Designing a minibinder for a Pseudomonas DUF7696 family protein

Target sequence: MNQCSWKASIVALFDGRKVLSNSPEYRAECEARHLLGKPFSRQVQMLERIAQQRGAAALAELKATMTNVEPAFVLDLPEKPQRLAYLARIEFVTGQKRADQLRTHILQLHERRQNSNQDPIRQHE

Starting binder, 92 residues: MTKKEIAEIAEAVLKELIKVIGKYFKDDLKEYISELSGDDESSSIEKLKILLFIFMDVLIEVRNNNPDYSPPIDDISKKIRKLLKKLEEEKD

Here is the predicted structure of the unmutated complex.
Amino acid sequence: MNQCSWKASIVALFDGRKVLSNSPEYRAECEARHLLGKPFSRQVQMLERIAQQRGAAALAELKATMTNVEPAFVLDLPEKPQRLAYLARIEFVTGQKRADQLRTHILQLHERRQNSNQDPIRQHE
Amino acid sequence: MTKKEIAEIAEAVLKELIKVIGKYFKDDLKEYISELSGDDESSSIEKLKILLFIFMDVLIEVRNNNPDYSPPIDDISKKIRKLLKKLEEEKD
């Protein structure tokens, strides 16, 4: 019954909300993750094309989604050296202040995920 | 900033990039720049921003592969960050 591959599945957004895999919210996060995985020059080129094709409002929404998803994107990189290399790249391109802010958000998300996994009694989430 | 001032800054950044690190990654830099030569028309400001991000991507690779070059590479990156910030303000 739960094995139908053409049915939408339940997935988690960056903030933990559960949505269907075919939802606009999930598609937006997938697009944001795809962009975040590219070199910065490619991100700029792709964002410029999106502005031309879909307009300024769509660009602004995608940029906001990229910012919101970025801590989860980095934390989900499979190896610690990859996560550290990402932060070093952010520091190099955008400066230490922005890199420190991202590091703080990553640590906050990590703590939230650990507390959720280690909560033996659910009270009021 | 005028278009002439933007072009002069871009040329200065390109010359410094070539002088400081070009002999180590000349072929790689040429490859990155050739990828920028797409067919899409864009404003000169947007083309310059893309070029500057290509240089940043190249500089990241050079720094990762050559840690001893970090001080001059970091100095160049600070100048490029200031240029990128000015280019964003120009669209206002």
């Amino acid at each position: 019954m739960n094995q139908c591959s053409w049915k939408a599945s339940i997935v988690a957004l960056f903030d933990g909300r559960k949505v269907l895999s075919n939802s606009p919210e999930y598609r937006a996060e997938c697009e944001a993750r795809h962009l975040l995985g590219k070199p910065f020059s490619r991100q700029v080129q792709m964002l410029e094309r999106i502005a031309q094709q879909r307009g300024a409002a769509a660009l602004a929404e995608l940029k906001a989604t990229m910012t919101n998803v970025e801590p989860a994107f980095v934390l989900d990189l499979p190896e610690k050296p990859q996560r550290l290399a990402y932060l070093a790249r952010i520091e190099f391109v955008t400066g230490q202040k922005r890199a420190d802010q991202l590091r703080t958000h990553i640590l906050q998300l990590h703590e939230r995920r650990q507390n959720s996994n280690q909560d033996p009694i659910r009270q009021h989430e | 900033m005028t278009k002439k001032e933007i072009a002069e800054i871009a040329e200065a950044v390109l010359k410094e990039l070539i002088k400081v690190i070009g002999k180590y990654f000349k072929d790689d830099l040429k490859e990155y720049i050739s990828e920028l030569s797409g067919d899409d028309e864009s404003s000169s400001i947007e083309k310059l921003k893309i070029l500057l991000f290509i240089f940043m991507d190249v500089l990241i690779e050079v720094r990762n592969n050559n840690p001893d070059y970090s001080p001059p590479i970091d100095d160049i990156s600070k100048k490029i960050r200031k240029l990128l910030k000015k280019l964003e303000e120009e669209k206002d």

The site on this DUF7696 family protein is mostly helical. In the starting model, binder helix 3 runs across target Phe40, Ser41, Val44, Gln45 and Glu48 and on to Arg89, Phe92 and Val93, while helix 4 meets target residues 92 to 95. All structures and binding effects here are predicted by computation, and none is measured. Each mutant is made from and compared with the template, the best design up to that point.

1. What does p.Ile60Phe do in binder helix 3? Result: The modelled interaction gets stronger. Ile60 rests against target Arg89 and Phe92; phenylalanine keeps both and also reaches Ala88, so the larger ring probably covers more nonpolar surface. This mutant becomes the template.

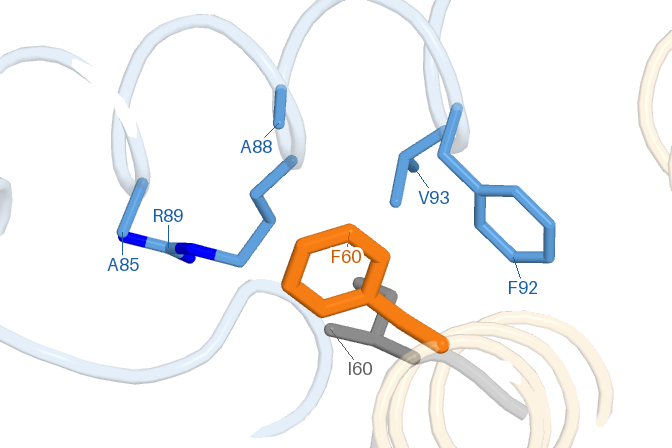
The p.Ile60Phe substitution near target Ala88, Arg89 and Phe92, with the old side chain gray, the new one orange and target residues blue. Each close-up shows one of several predicted models, with close polar atoms joined by dashes; only those that persist from model to model count as bonds in the text.

2. How does p.Asp39Glu + p.Glu41Ser fare in a binder loop? Result: The calculation is essentially indifferent. Neither position holds a steady contact with the target before or after, and the template stays.

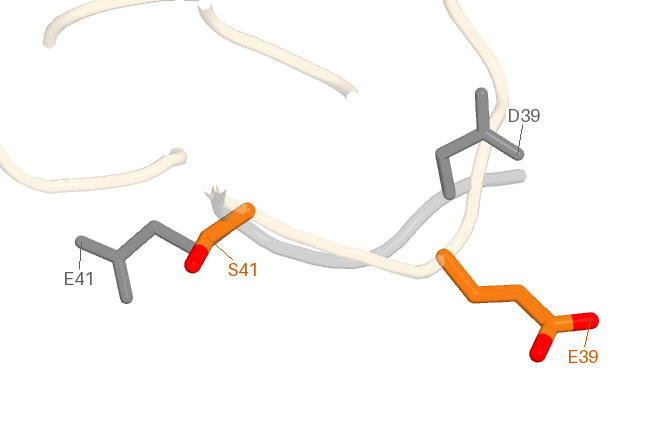
The p.Asp39Glu + p.Glu41Ser pair, with no target residue near enough to draw.

3. What follows from p.Leu36Val in binder helix 2? Result: The predicted interaction is about the same. Neither side chain engages the target steadily. A hydrogen bond appears between binder Ser42 and target Glu48 without evident benefit, and the substitution is not kept.

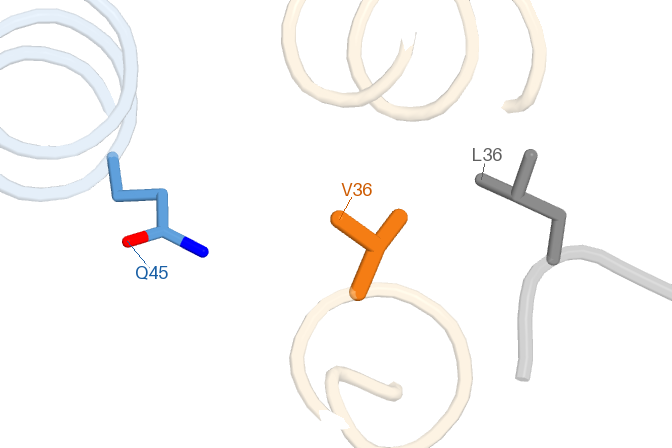
The p.Leu36Val substitution near target Gln45, with the old binder laid onto the new pose.

4. What about p.Ile50Trp + p.Met56Ser + p.Asp57Leu + p.Ser77Phe, across binder helices 3 and 4? Result: The calculation disfavors the set, and its placement on the target becomes uncertain. In the template, Ile50 touches target Val44 and Gln45, Met56 and Ser77 touch target Phe92, and Asp57 hydrogen-bonds to target Ser41. With all four altered, none can be singled out.

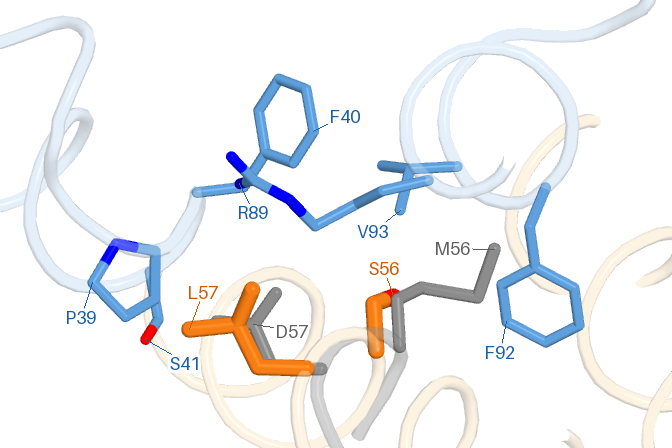
The p.Asp57Leu and p.Met56Ser substitutions laid onto the earlier pose, near target Ser41, Phe92 and Val93.

5. What happens with p.Asp57Thr in binder helix 3? Result: The modelled interaction gets much weaker, and no reliable arrangement emerges. Asp57 hydrogen-bonds to both the backbone and side chain of target Ser41. Threonine, uncharged and branched near the backbone, probably cannot reproduce that pairing. Asp57 stays.

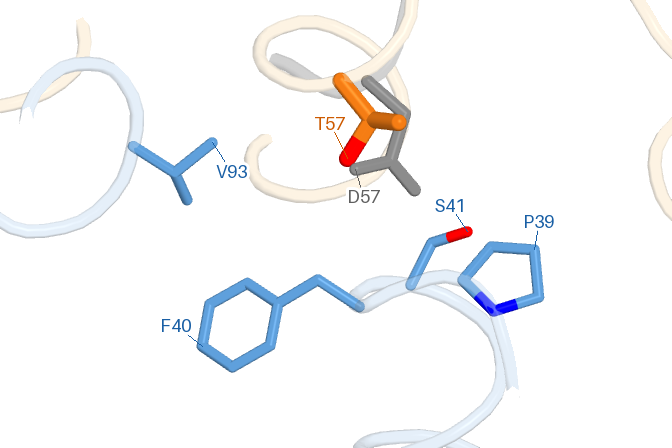
The p.Asp57Thr substitution near target Pro39, Phe40 and Ser41.

6. How is p.Glu46Ile + p.Lys49Thr received in binder helix 3? Result: The pair is favored by the calculation and enters the template. Glu46 puts a negative charge beside target Glu48, whereas isoleucine keeps the contact without the charge. Thr49 grazes target Val44, where lysine has no steady partner. Relieved repulsion is a plausible cause, though neither substitution is tested alone.

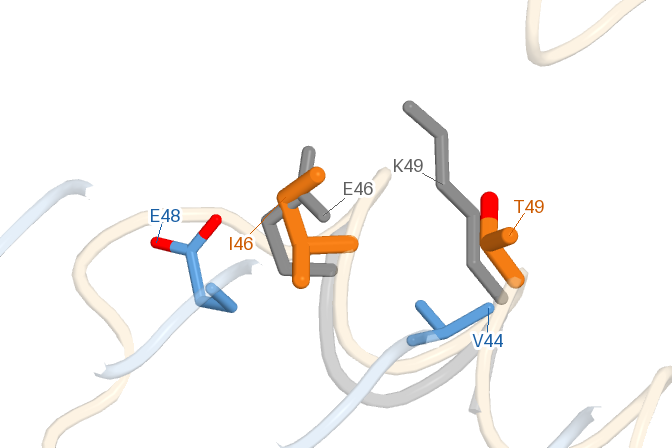
The p.Glu46Ile + p.Lys49Thr pair near target Val44 and Glu48.

7. What comes of p.Ile50Tyr + p.Phe53Asn in the same helix? Result: Predicted binding weakens sharply. Tyr50 retains isoleucine's contacts with target Val44 and Gln45, adds Ser41 and hydrogen-bonds to Gln45. Asn53 stays against target Phe40, Ser41 and Val44 but loses Val93. A polar amide may suit this largely nonpolar patch poorly, although the bulkier tyrosine could also be responsible. Neither is kept.

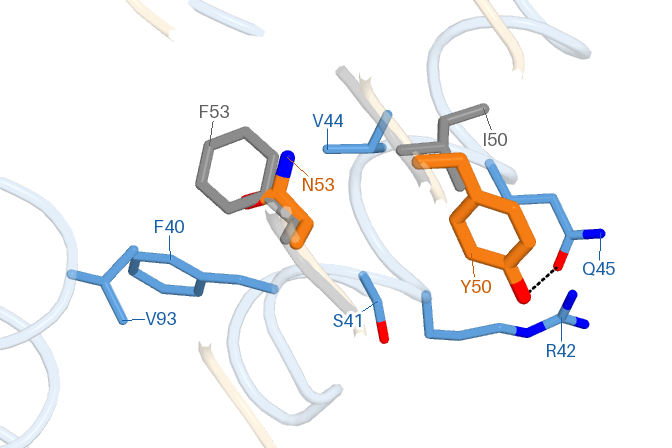
The p.Ile50Tyr + p.Phe53Asn pair near target Phe40, Val44, Gln45 and Val93.

8. What is the effect of p.Val20Ile in binder helix 1? Result: The calculation shows no clear preference. Both side chains lack a lasting target contact. Binder Asp57 loses a hydrogen bond to target Ser41 at no apparent cost, and the template is unchanged.

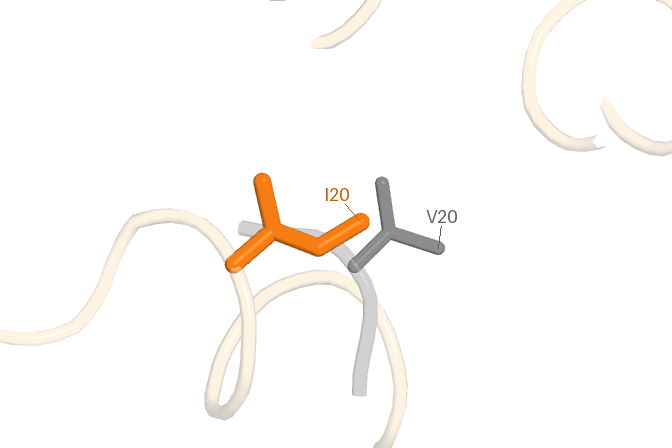
The p.Val20Ile substitution, with the old binder laid onto the new pose and no target residue close enough to draw.

9. How does p.Arg81Lys fare in binder helix 4? Result: It is strongly disfavored by the calculation, which no longer places the binder reliably. Arg81 hydrogen-bonds to the backbone of target Phe92 and lies along Val93, Thr94 and Gly95. Lysine preserves the charge, so arginine's reach and flat, hydrogen-bonding guanidinium group probably matter. Arg81 stays.

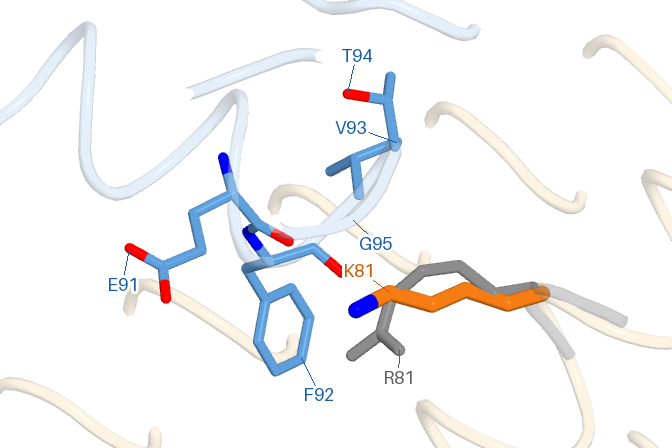
The p.Arg81Lys substitution laid onto the earlier pose, near target Phe92, Val93, Thr94 and Gly95.

10. What does p.Asp74Pro do in that helix? Result: The modelled interaction gets weaker, so Asp74 remains. Aspartate only brushes target Phe92, and proline has no steady contact. So small a loss explains little; proline may instead disturb the local backbone.

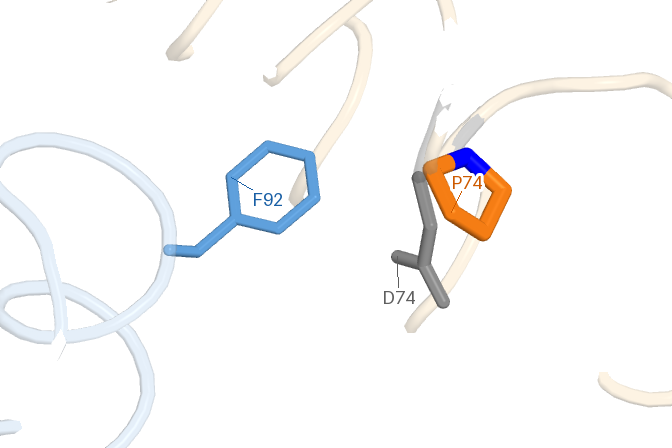
The p.Asp74Pro substitution near target Phe92.

11. What follows from p.Ile54Ser in binder helix 3? Result: The calculation disfavors it. Ile54 leans on target Ser41, but with serine the binder shifts and position 54 only skims target Pro81, Gln82 and Ala85. Isoleucine's bulk may help seat the helix, and it is retained.

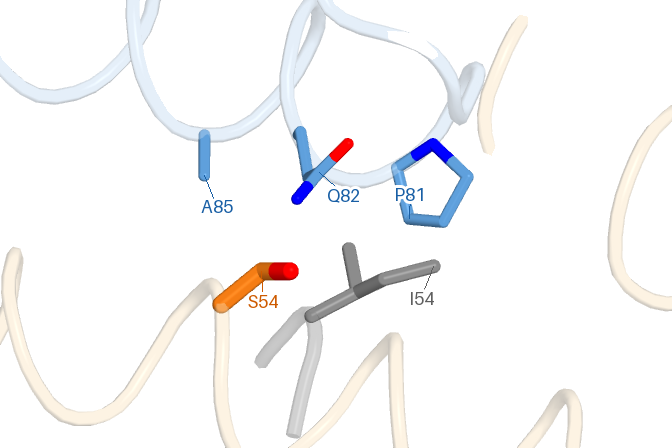
The p.Ile54Ser substitution near target Pro81, Gln82 and Ala85, with the old binder laid onto the new pose.

12. What about p.Asp57Met + p.Asp74Glu, in binder helices 3 and 4? Result: The modelled interaction gets far weaker, with no dependable placement. Methionine cannot replace the hydrogen bonds from Asp57 to target Ser41, while Asp74 has just a faint contact with target Phe92 to lose. Mutant 5 makes position 57 the likelier cause. Both aspartates stay.

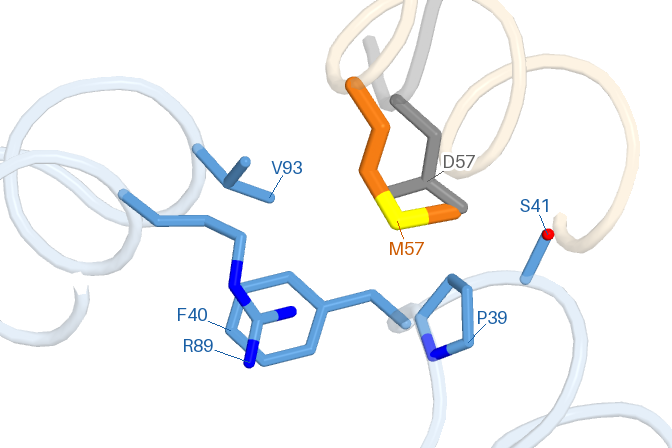
The p.Asp57Met substitution laid onto the earlier pose, near target Pro39, Phe40 and Ser41.

13. What happens with p.Ser42Phe in the binder loop before helix 3? Result: The calculation favors it, making this the template. Ser42 has no steady partner, but phenylalanine settles against target Gln45, Glu48 and Arg49, whose long side chains can offer a ring some nonpolar surface. Binder Tyr32 also comes to touch target Arg42 and Gln45, hydrogen-bonding to the latter, while Asp57 loses a hydrogen bond to target Ser41. The broader interface probably outweighs that loss.

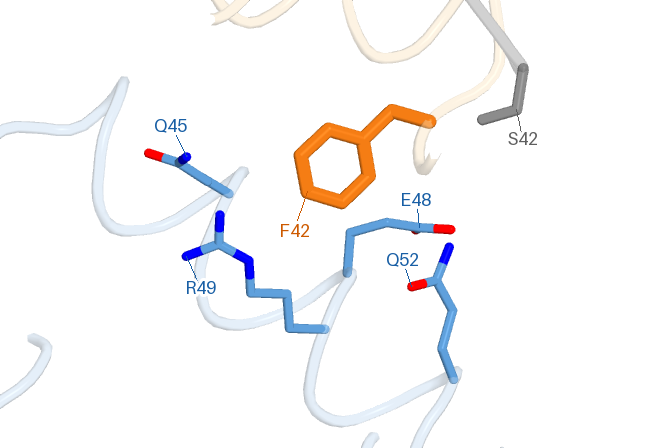
The p.Ser42Phe substitution near target Gln45, Glu48, Arg49 and Gln52, with the old binder laid onto the new pose.

14. How is p.Met56Leu received in binder helix 3? Result: Predicted binding gets much weaker, and the binder's position becomes doubtful. Met56 fits against target Phe92 and Val93. Leucine is also hydrophobic, so its shorter, branched shape may simply fit less well. Methionine is kept.

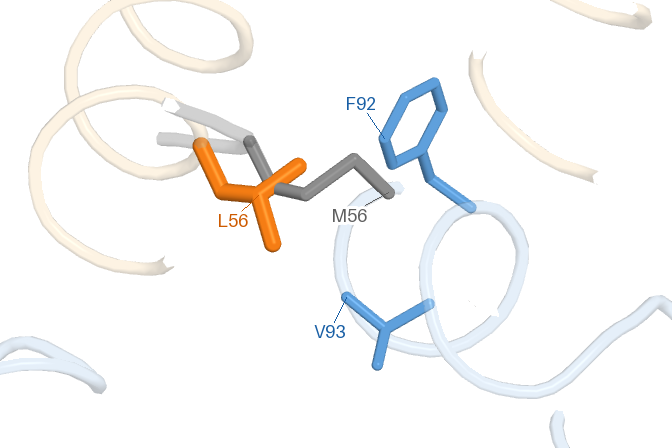
The p.Met56Leu substitution near target Phe92 and Val93.

15. What comes of p.Phe53Leu + p.Met56Leu + p.Pro72Glu + p.Ile73Val, in binder helices 3 and 4? Result: The modelled interaction gets weaker, and the set is dropped. Leu53 loses target Val93, binder Arg81 loses target Thr94 and Gly95, and position 72 still has no steady partner. Val73 keeps target Phe92, and Leu56 keeps Phe92 and Val93, so leucine can occupy that spot. Mutant 14 casts suspicion on it, but blame cannot be assigned here.

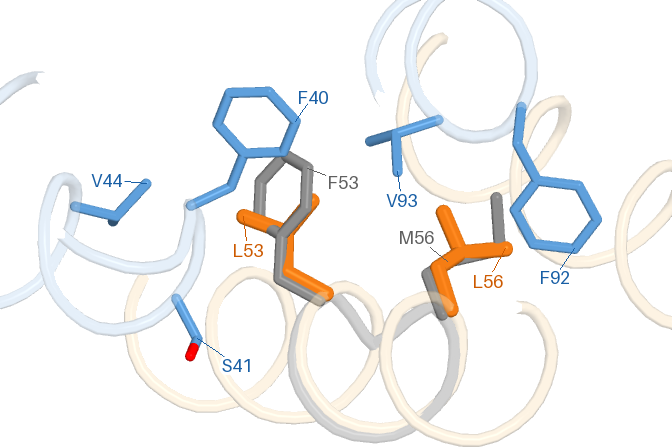
The p.Phe53Leu and p.Met56Leu substitutions near target Phe40, Val44, Phe92 and Val93.

16. What is the effect of p.Asp39Glu + p.Glu41Ser + p.Phe53Leu + p.Ser77Ala, spanning the binder loop and helices 3 and 4? Result: Favored by the calculation, all four join the template. Glu39 forms a salt bridge with target Arg49, which Asp39 only grazes. Binder Ser41 gives up glutamate's bridge to that arginine but adds a side-chain hydrogen bond to target Gln52 beside the existing backbone one. Leu53 loses target Val93, Ala77 still touches target Phe92, and binder Tyr32 packs less against target Gln45. The loop pair, neutral in mutant 2, may help now that the loop meets the target, but its share is not isolated.

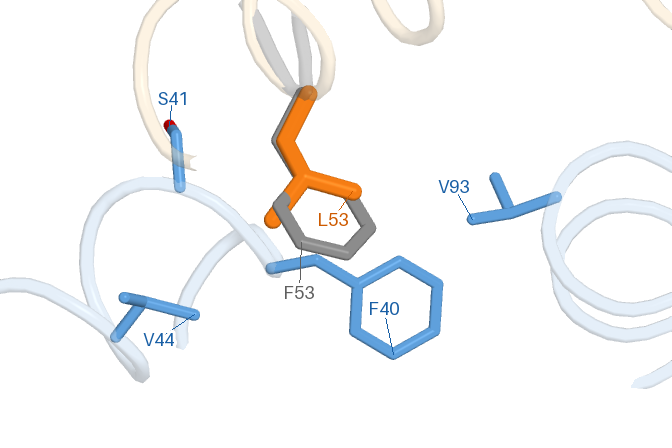
The p.Phe53Leu substitution near target Phe40, Ser41, Val44 and Val93.

17. What does p.Ile73Val do in binder helix 4? Result: The calculation disfavors it, and Ile73 stays. Both side chains touch target Phe92, but with valine, binder Ile50 loses its contact with target Ser41. Removing one carbon may loosen the fit, though the contacts leave the cause unclear.

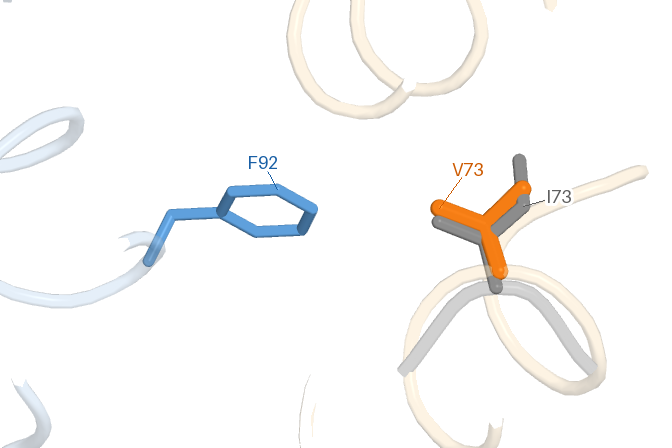
The p.Ile73Val substitution near target Phe92.

The best design overall is mutant 16, which includes the substitutions from mutants 1, 6 and 13. The calculation favors it far above the starting binder and places it confidently.

Final sequence: MTKKEIAEIAEAVLKELIKVIGKYFKDDLKEYISELSGEDSFSSIIKLTILLLIFMDVLFEVRNNNPDYSPPIDDIAKKIRKLLKKLEEEKD

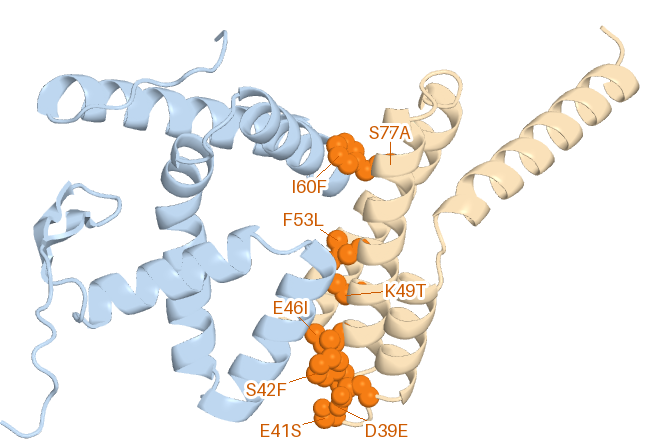
The final complex, with the target pale blue, the binder pale orange and side chains that differ from the start as orange spheres.

For this target, the predictions favor close, mostly hydrophobic packing around its Phe92. The binder supplies an aromatic ring at 60, methionine at 56 and isoleucine at 73, alongside Leu59, Arg63 and Ala77, while Arg81 hydrogen-bonds to the target backbone. Across target Phe40 to Glu48, they favor uncharged, largely nonpolar side chains: binder Ile46, Thr49, Ile50 and Leu53. Binder Phe42 extends the interface to target Arg49 and Gln52, with polar contacts from binder Tyr32, Glu39 and Ser41.

The predictions argue against even conservative swaps at binder positions 56, 73 and 81, and against serine at 54 or proline at 74. Combined substitutions also suggest avoiding a negative charge beside target Glu48, and tyrosine at 50 together with asparagine at 53. Binder Asp57 is best retained: every mutant replacing it is disfavored, although all precede Phe42 and it is not among the final design's steady contacts.